The binder covers one face of a β-sheet and an adjoining loop on small ribosomal subunit protein bS6, a surface where hydrophobic and aromatic side chains lie among charged ones. The binder is a nanobody of 113 residues.

Target sequence: MRKYEVMYIIRPNIDEESKKAVIERFNNVLTSNGAEITGTKDWGKRRLAYEINDFRDGFYQIVNVQSDAAAVQEFDRLAKISDDIIRHIVVKEEE

Starting nanobody: QVQLVESGGGLVQPGRSLRLSCAASGYTETIYWMAWYRQAPGKQRELVASIDYDGNTNYADSVKGRFTISRDNGKNTVYLQMNSLKPEDTAVYYCNVNDEGYWGQGTQVTVSS

Folding the sequences together gives this model.
Amino acid sequence: MRKYEVMYIIRPNIDEESKKAVIERFNNVLTSNGAEITGTKDWGKRRLAYEINDFRDGFYQIVNVQSDAAAVQEFDRLAKISDDIIRHIVVKEEE
Amino acid sequence: QVQLVESGGGLVQPGRSLRLSCAASGYTETIYWMAWYRQAPGKQRELVASIDYDGNTNYADSVKGRFTISRDNGKNTVYLQMNSLKPEDTAVYYCNVNDEGYWGQGTQVTVSS
Repeated sequence: MRKYEVMYIIRPNIDEESKKAVIERFNNVLTSNGAEITGTKDWGKRRLAYEINDFRDGFYQIVNVQSDAAAVQEFDRLAKISDDIIRHIVVKEEE
Repeated sequence: QVQLVESGGGLVQPGRSLRLSCAASGYTETIYWMAWYRQAPGKQRELVASIDYDGNTNYADSVKGRFTISRDNGKNTVYLQMNSLKPEDTAVYYCNVNDEGYWGQGTQVTVSS
């Protein structure tokens, strides 16, 4: 088990209920694969430095987990094919 | 106070090299990725290179093979090694963190005979 921090950006043209569903879906991806969510941060809607797929804004979400690599690998896989996540990164925290 | 301070620009002849630095200070949050952008007179700002926390990089086609981005996570500092400079590289260079719409003053790079 290691500490990971996951940051992802949700497309800005999404209604509040659909955004909540995306956040819940991706939290469930982590927990269904054995992760313990130890914290979340909502950085809100922020202007992007440059357009990503014609978007100029995005909703930033941060999730801290304790897990094996499998949970974050599945998150990464699903985020890459999701139409709702425009960018993400997984960071291993130092021990 | 969050600050981005670019340095290392100058006037150089074509074919020469420059190394840019940018220090990000006042950040209490993780800096997941850092990037260099440039803006030439009369043009829009464009992405030059980016690097994430784990060291994965991406480059604009116009600079691939000539420029190298790197970062020092302990100092929240990003670097751009610019080799084989061309007049087309003339611009103000800006660093950026986390793809946010916050910018520093930039550093001027001029490549001219």

Residues are numbered sequentially along each chain, not by an antibody scheme. All structures and effects here come from computation, and none has been measured experimentally. Each candidate is compared with the baseline, the best design up to that point, which is initially the starting nanobody.

## Candidate 1: Y32R and D54N

What happens when Y32R in CDR1 is combined with D54N in CDR2?

Result: The candidate is predicted to bind much more weakly, and no reliable pose emerges. In the baseline, binder Tyr32 hydrogen-bonds to target Glu5 and lies against Met7, Trp43, Ile62, Ile89 and Val91, while binder Asp54 only grazes target Val90. Putting a charge into that largely hydrophobic patch is the likelier problem, though the edits are not separated.

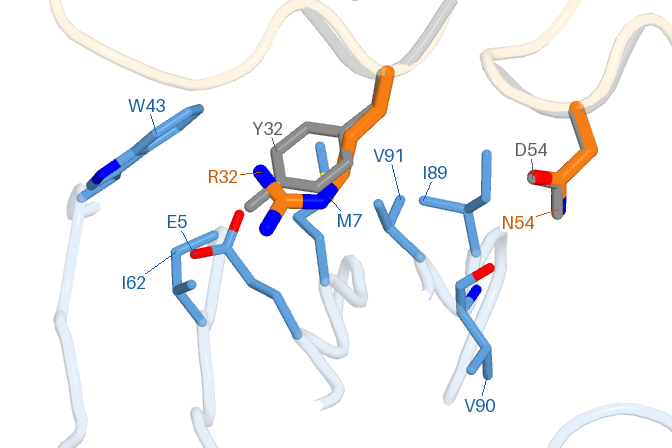
Y32R and D54N overlaid on the earlier pose near target Glu5, Trp43 and Val90, with old side chains gray, new ones orange and target residues blue. Throughout, dashed lines are the polar contacts of just the one model drawn; the description keeps to bonds found in a majority of the models.

## Candidate 2: D52W

How does the larger side chain of D52W fare in CDR2?

Result: Tighter binding is predicted, and this becomes the baseline. Binder Asp52 rested against target Ile89 alone, whereas Trp52 also reaches Met7, Ile9 and Arg87. The pose shifts: binder Leu47 meets target Ala49, Tyr53 meets target Ile89, and the backbone of Ala60 hydrogen-bonds to target Tyr50, while Trp33 leaves target Arg87. An indole probably covers this mostly nonpolar stretch better than a small carboxylate.

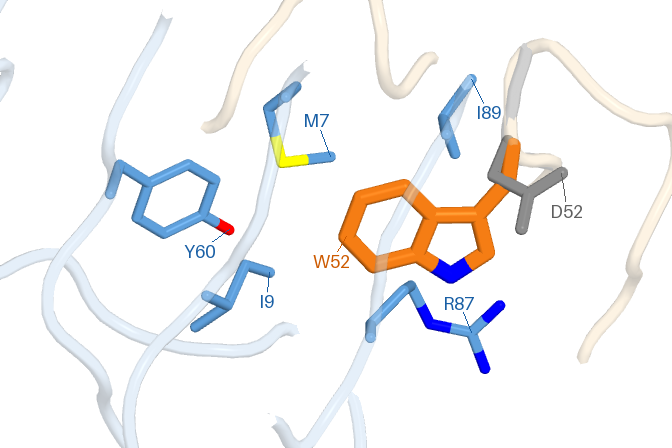
D52W near target Met7, Ile9, Arg87 and Ile89, with the old binder overlaid on the new pose.

## Candidate 3: W52E

What does W52E do at the same position?

Result: It is predicted to bind far more weakly. Binder Glu52 forms a salt bridge with target Arg87 and a hydrogen bond to Tyr50, but gives up Met7, Ile9 and Ile89. The pose moves, and binder Leu47 loses target Ala49 and Tyr50. The polar gains apparently cannot replace the hydrophobic packing.

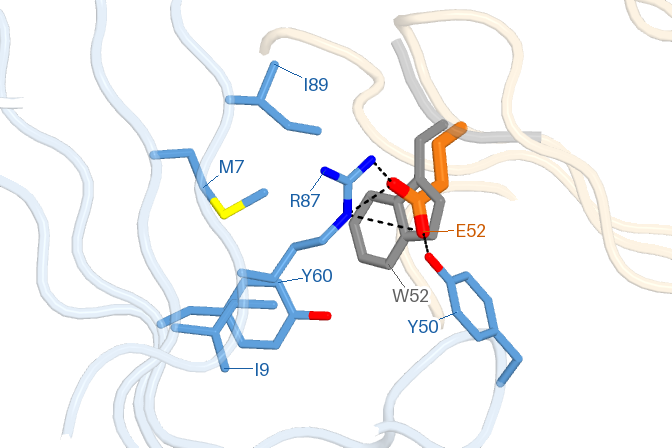
W52E with target Met7, Ile9, Tyr50, Arg87 and Ile89.

## Candidate 4: Y32I

What follows from Y32I, an aliphatic replacement in CDR1?

Result: Predicted binding is much weaker, with no dependable pose. Isoleucine has neither the hydroxyl that binder Tyr32 offers target Glu5 nor the flat ring it lays against Met7 and Trp43. Hydrophobicity alone seems insufficient here.

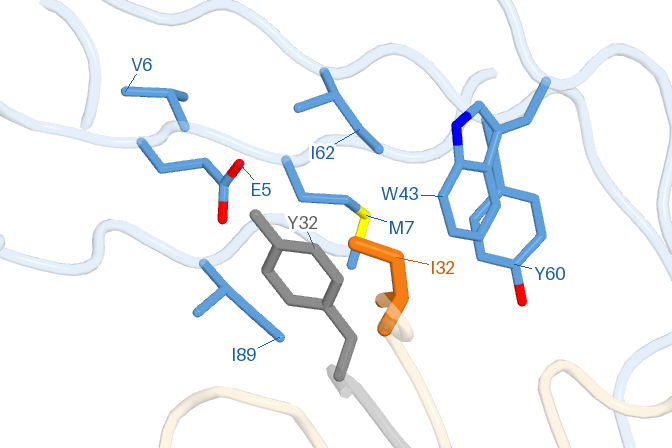
Y32I among target Glu5, Met7, Trp43 and Ile62.

## Candidate 5: Y53E

How does the design respond to Y53E in CDR2?

Result: The candidate is expected to bind far more weakly and cannot be placed with confidence. Binder Tyr53 covers target Ile89 and Val91, whose nonpolar side chains would offer a carboxylate nothing in return for its lost water.

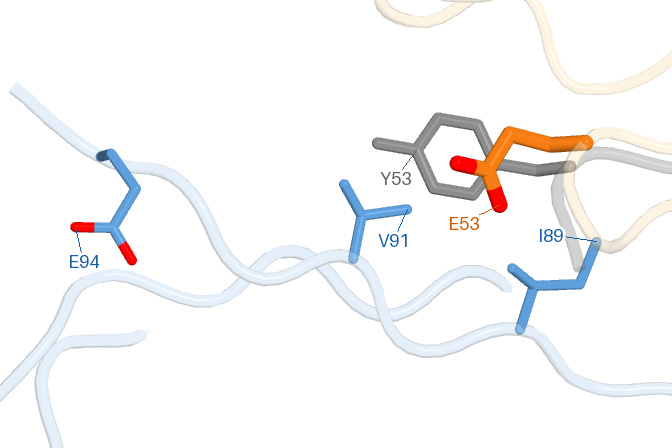
Y53E beside target Ile89, Val91 and Glu94.

## Candidate 6: E29V and Y53W

What comes of pairing E29V in CDR1 with Y53W?

Result: The pair is predicted to bind more weakly. Binder Trp53 still covers target Ile89 and Val91. Binder Val29, however, loses the salt bridge Glu29 made with target Lys41 and hardly reaches Trp43, and binder Tyr32 slips off target Ile62. The contacts point toward position 29, but neither edit is tested alone.

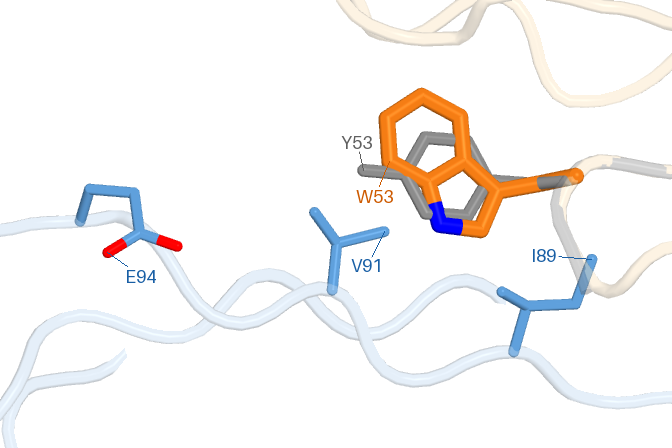
Y53W beside target Ile89, Val91 and Glu94.

## Candidate 7: D54Y

What is the effect of placing a ring in CDR2 with D54Y?

Result: Binding is computed to be much weaker, and the pose is uncertain. Binder Asp54 only brushes target Arg87 and Ile89, so its contacts do not explain so large a loss. Tyrosine may crowd the loop or forfeit an attraction to Arg87.

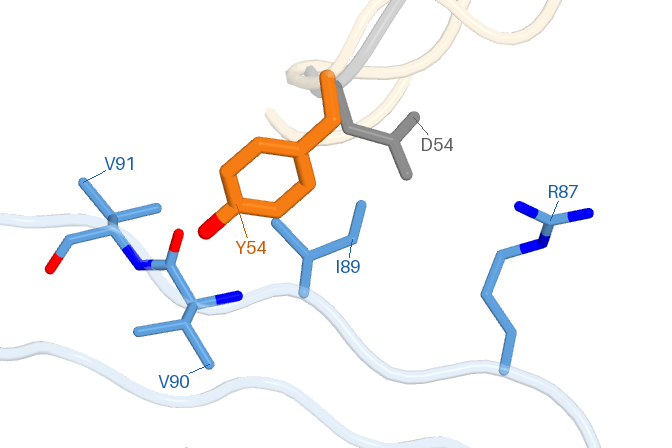
D54Y overlaid on the earlier pose near target Arg87, Ile89 and Val91.

## Candidate 8: Y53G

What happens when Y53G removes a side chain altogether?

Result: The design is predicted to bind far more weakly, without a trustworthy pose. Glycine cannot cover target Ile89 and Val91 as binder Tyr53 does, and it may loosen CDR2. Since no charge is added, losing the ring itself appears costly.

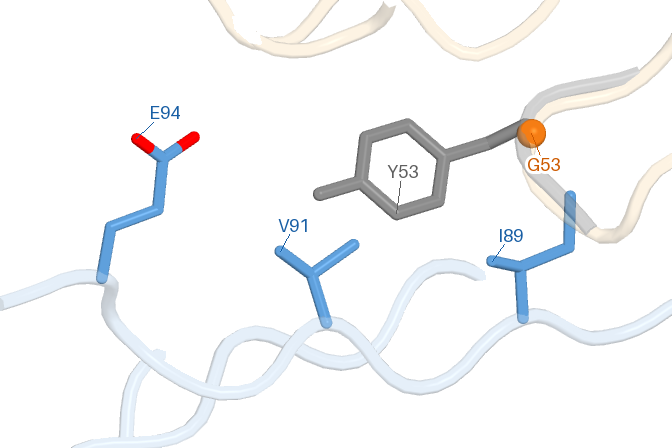
Y53G overlaid on the earlier pose near target Ile89 and Val91.

## Candidate 9: Y32K

How does the positive charge of Y32K fare near target Glu5?

Result: Much weaker binding is predicted, and no convincing complex forms. Lysine could in principle pair with Glu5, but its thin chain is probably a poor substitute for binder Tyr32 against target Met7, Trp43 and Ile62.

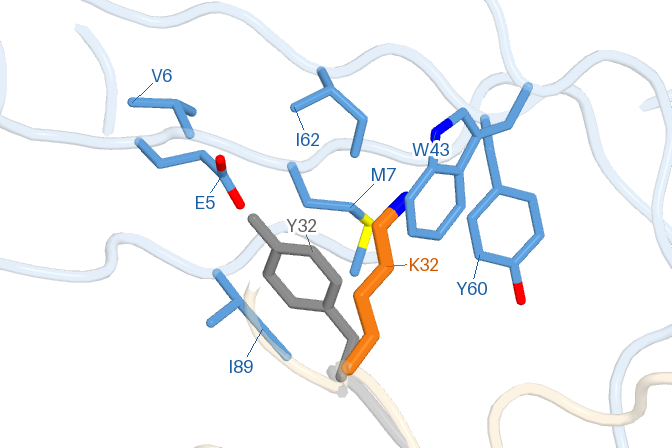
Y32K overlaid on the earlier pose near target Glu5, Met7, Trp43 and Ile62.

## Candidate 10: Y53D

What does the short acidic side chain of Y53D do?

Result: This candidate is modelled as binding far more weakly, with no reliable pose. Like glutamate and glycine, aspartate takes away the binder's ring over target Ile89 and Val91, which is the simplest shared explanation.

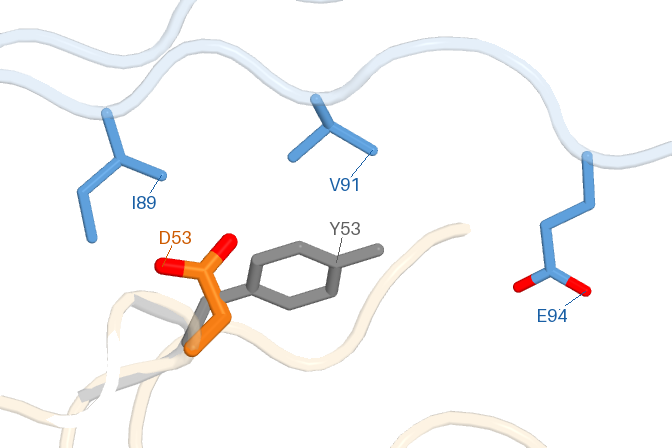
Y53D overlaid on the earlier pose near target Ile89, Val91 and Glu94.

## Candidate 11: N98E

What changes with N98E in CDR3?

Result: Predicted binding is about the same, so the baseline stays. Binder Asn98 leans on target Trp43 and makes a backbone hydrogen bond to Arg46, while Glu98 only skims both. The bond from binder Ala60 to target Tyr50 also disappears. These contacts may contribute little, or the nearby arginine may compensate by attracting the new charge.

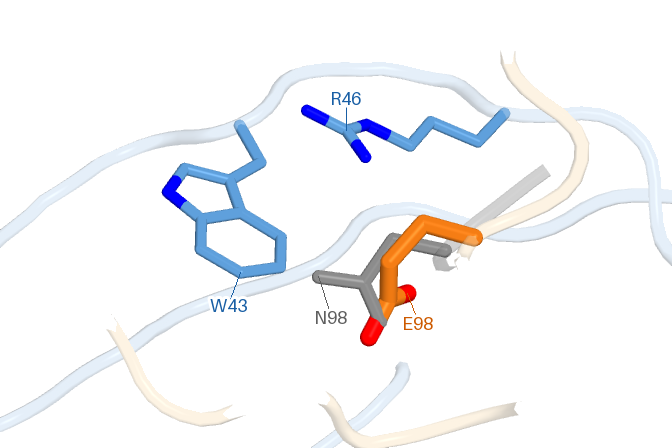
N98E beside target Trp43 and Arg46.

## Candidate 12: Y32N

How does a small polar residue, introduced by Y32N, perform?

Result: It is expected to bind much more weakly, and its placement is unresolved. Asparagine can donate hydrogen bonds, but is probably too short to reach target Glu5 or fill the hydrophobic patch as binder Tyr32 does.

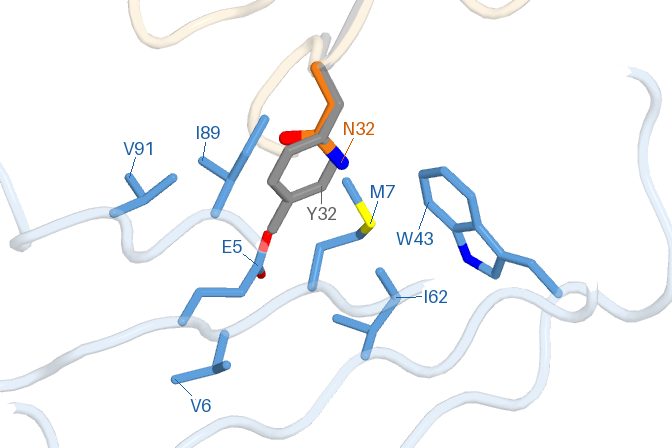
Y32N overlaid on the earlier pose near target Glu5, Met7, Trp43 and Ile62.

## Candidate 13: T30D

What results from T30D in CDR1?

Result: The prediction is for far weaker binding. Binder Thr30 hydrogen-bonds to target Glu5, whereas Asp30 brings a negative charge close to both Glu5 and Glu93. Binder Glu29 also loses target Trp43, and a new hydrogen bond from Trp52 to target Tyr50 does not make up the difference. Repulsion is the likely cause.

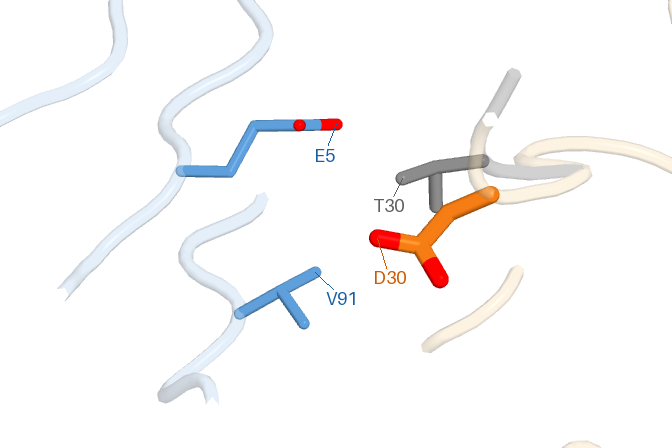
T30D near target Glu5 and Val91.

## Candidate 14: W33I and E100N

What is the joint effect of W33I in CDR1 and E100N in CDR3?

Result: The candidate is predicted to bind more tightly, and both edits enter the baseline. Binder Ile33 makes only light contact with target Ala49, where Trp33 was packed, and Asn100 gives up the salt bridge to target Arg46. Meanwhile binder Asp99 settles against target Arg46, Arg47 and Leu48, although Tyr32 loses target Val91. The gain may come from CDR3 seating better, but cannot be assigned to either edit.

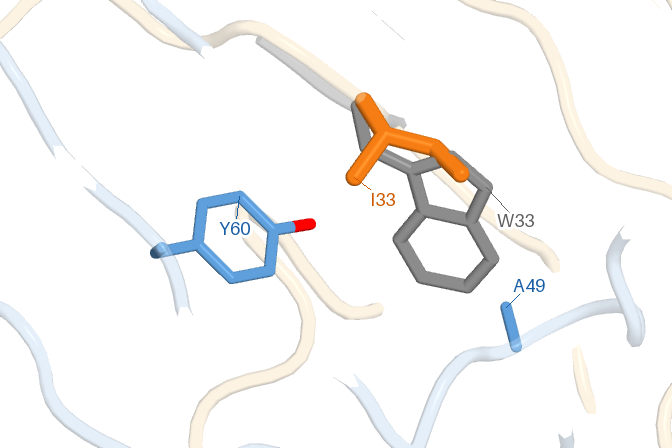
W33I near target Ala49 and Tyr60.

## Candidate 15: N58L

How does N58L fare on the CDR2 side of the interface?

Result: Binding is predicted to be much weaker. Binder Asn58 and Leu58 both rest against target Tyr50, so the contacts leave the loss unexplained. The amide's shape or polarity may matter here.

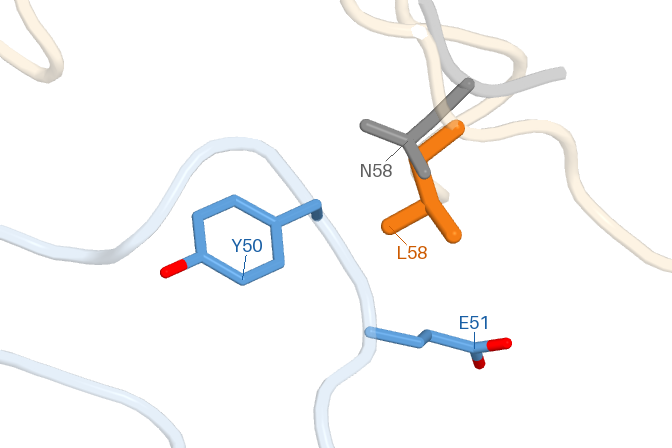
N58L beside target Tyr50 and Glu51.

## Candidate 16: E29S and I33P

What do E29S and I33P do together in CDR1?

Result: They are computed to make the design bind far more weakly, leaving no credible pose. Serine shortens the binder side chain that lay on target Trp43. Binder Ile33 has little target contact, but proline restricts the backbone right beside Tyr32. Either edit could be responsible.

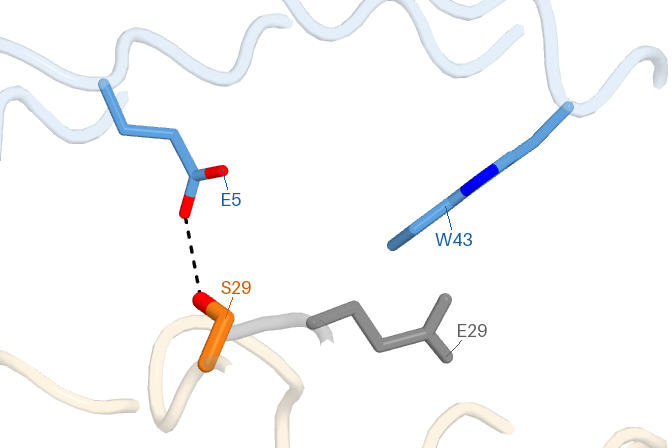
E29S near target Glu5 and Trp43.

## Candidate 17: A35F and D99V

What is the outcome of A35F in CDR1 with D99V in CDR3?

Result: This design is expected to bind more weakly. Binder Phe35 improves contact with target Ala49. Binder Val99, though, loses the hydrogen bonds Asp99 made to target Tyr60 and the Ala49 backbone, along with most of its packing, and Asn98 loses its bond to target Arg46. The broken polar network is the likelier cause, though the edits come together.

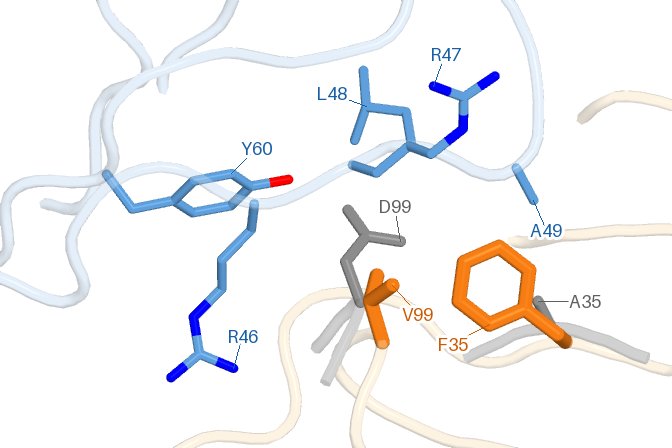
D99V and A35F near target Arg46, Arg47, Leu48, Ala49 and Tyr60.

## Candidate 18: G101A

What does adding a methyl group to CDR3 with G101A do?

Result: The candidate is predicted to bind more tightly and becomes the baseline. Neither Gly101 nor Ala101 of the binder has lasting contact with the target in this pose, although binder Trp52 gains packing against target Tyr50. The effect is presumably indirect, perhaps a stiffening of CDR3.

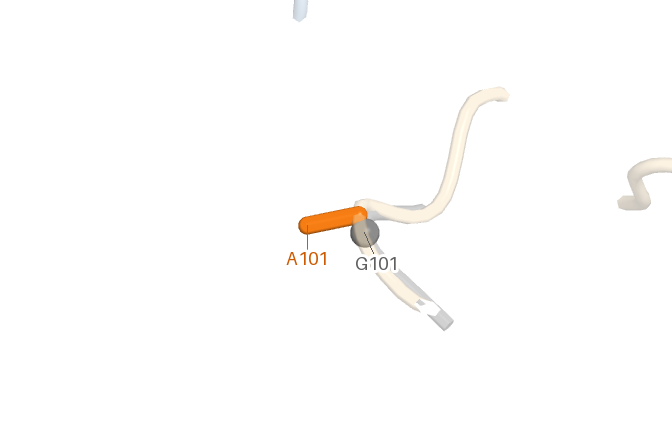
G101A, with no target residue close enough to be drawn.

## Candidate 19: Y32F and D54E

How do the conservative edits Y32F and D54E fare?

Result: Much weaker binding is predicted, so the baseline stands. Binder Phe32 stays on the hydrophobic patch and even reaches target Ile89 and Val91, but cannot hydrogen-bond to Glu5. Binder Glu54 keeps the salt bridge that Asp54 now makes with target Arg87. Elsewhere, binder Trp52 loses target Tyr50 and Tyr53 loses target Ile89. The missing hydroxyl is a plausible cause, but the longer acid may also displace CDR2.

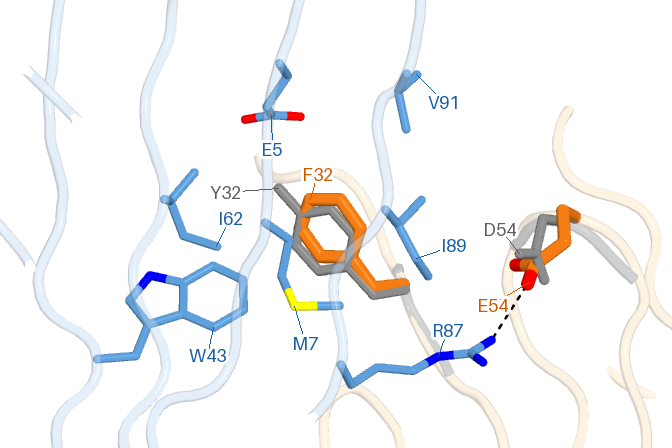
Y32F and D54E with target Glu5, Met7, Trp43, Arg87 and Ile89.

## The overall best design

Candidate 18 is the best design, carrying W33I, D52W, E100N and G101A. It is predicted to bind much more tightly than the starting nanobody, and its interface is modelled with confidence.

Final sequence: QVQLVESGGGLVQPGRSLRLSCAASGYTETIYIMAWYRQAPGKQRELVASIWYDGNTNYADSVKGRFTISRDNGKNTVYLQMNSLKPEDTAVYYCNVNDNAYWGQGTQVTVSS

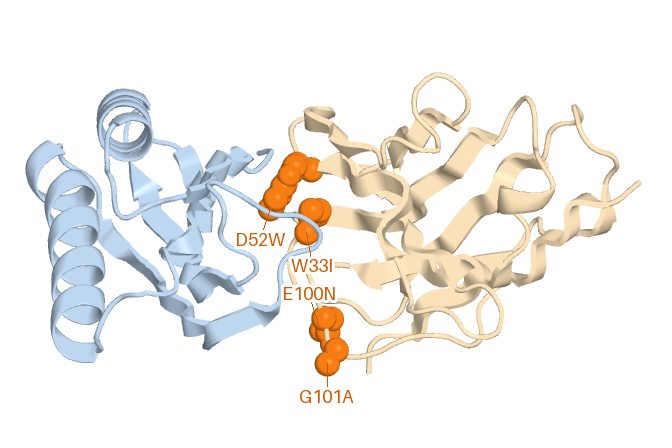
The final complex, with the target pale blue, the binder pale orange and side chains that differ from the start as orange spheres.

## What this target wants

The predictions favor aromatic side chains over the target's hydrophobic sheet. Binder position 32 suits tyrosine, whose ring covers target Met7, Trp43 and Ile62 while its hydroxyl bonds to Glu5. Position 52 suits tryptophan, spanning target Met7, Tyr50, Arg87 and Ile89, and position 53 suits a ring over target Ile89 and Val91.

Around this core, the favored design has well-matched polar residues: binder Thr30 at target Glu5, Glu29 at Lys41, Asp54 at Arg87, Asn58 at Tyr50, and Asp99 bonded to Tyr60 and the Ala49 backbone. The evidence for Glu29 and Asp99 comes from paired edits. Away from the main contacts, the predictions favor Ile33 together with Asn100, and alanine over glycine at 101.

They argue against small, aliphatic or charged replacements for Tyr32, acids at 52 or 53, glycine at 53, an acid at 30 facing target Glu5 and Glu93, tyrosine at 54 and leucine at 58. A new salt bridge is not expected to repay the loss of aromatic packing on this surface.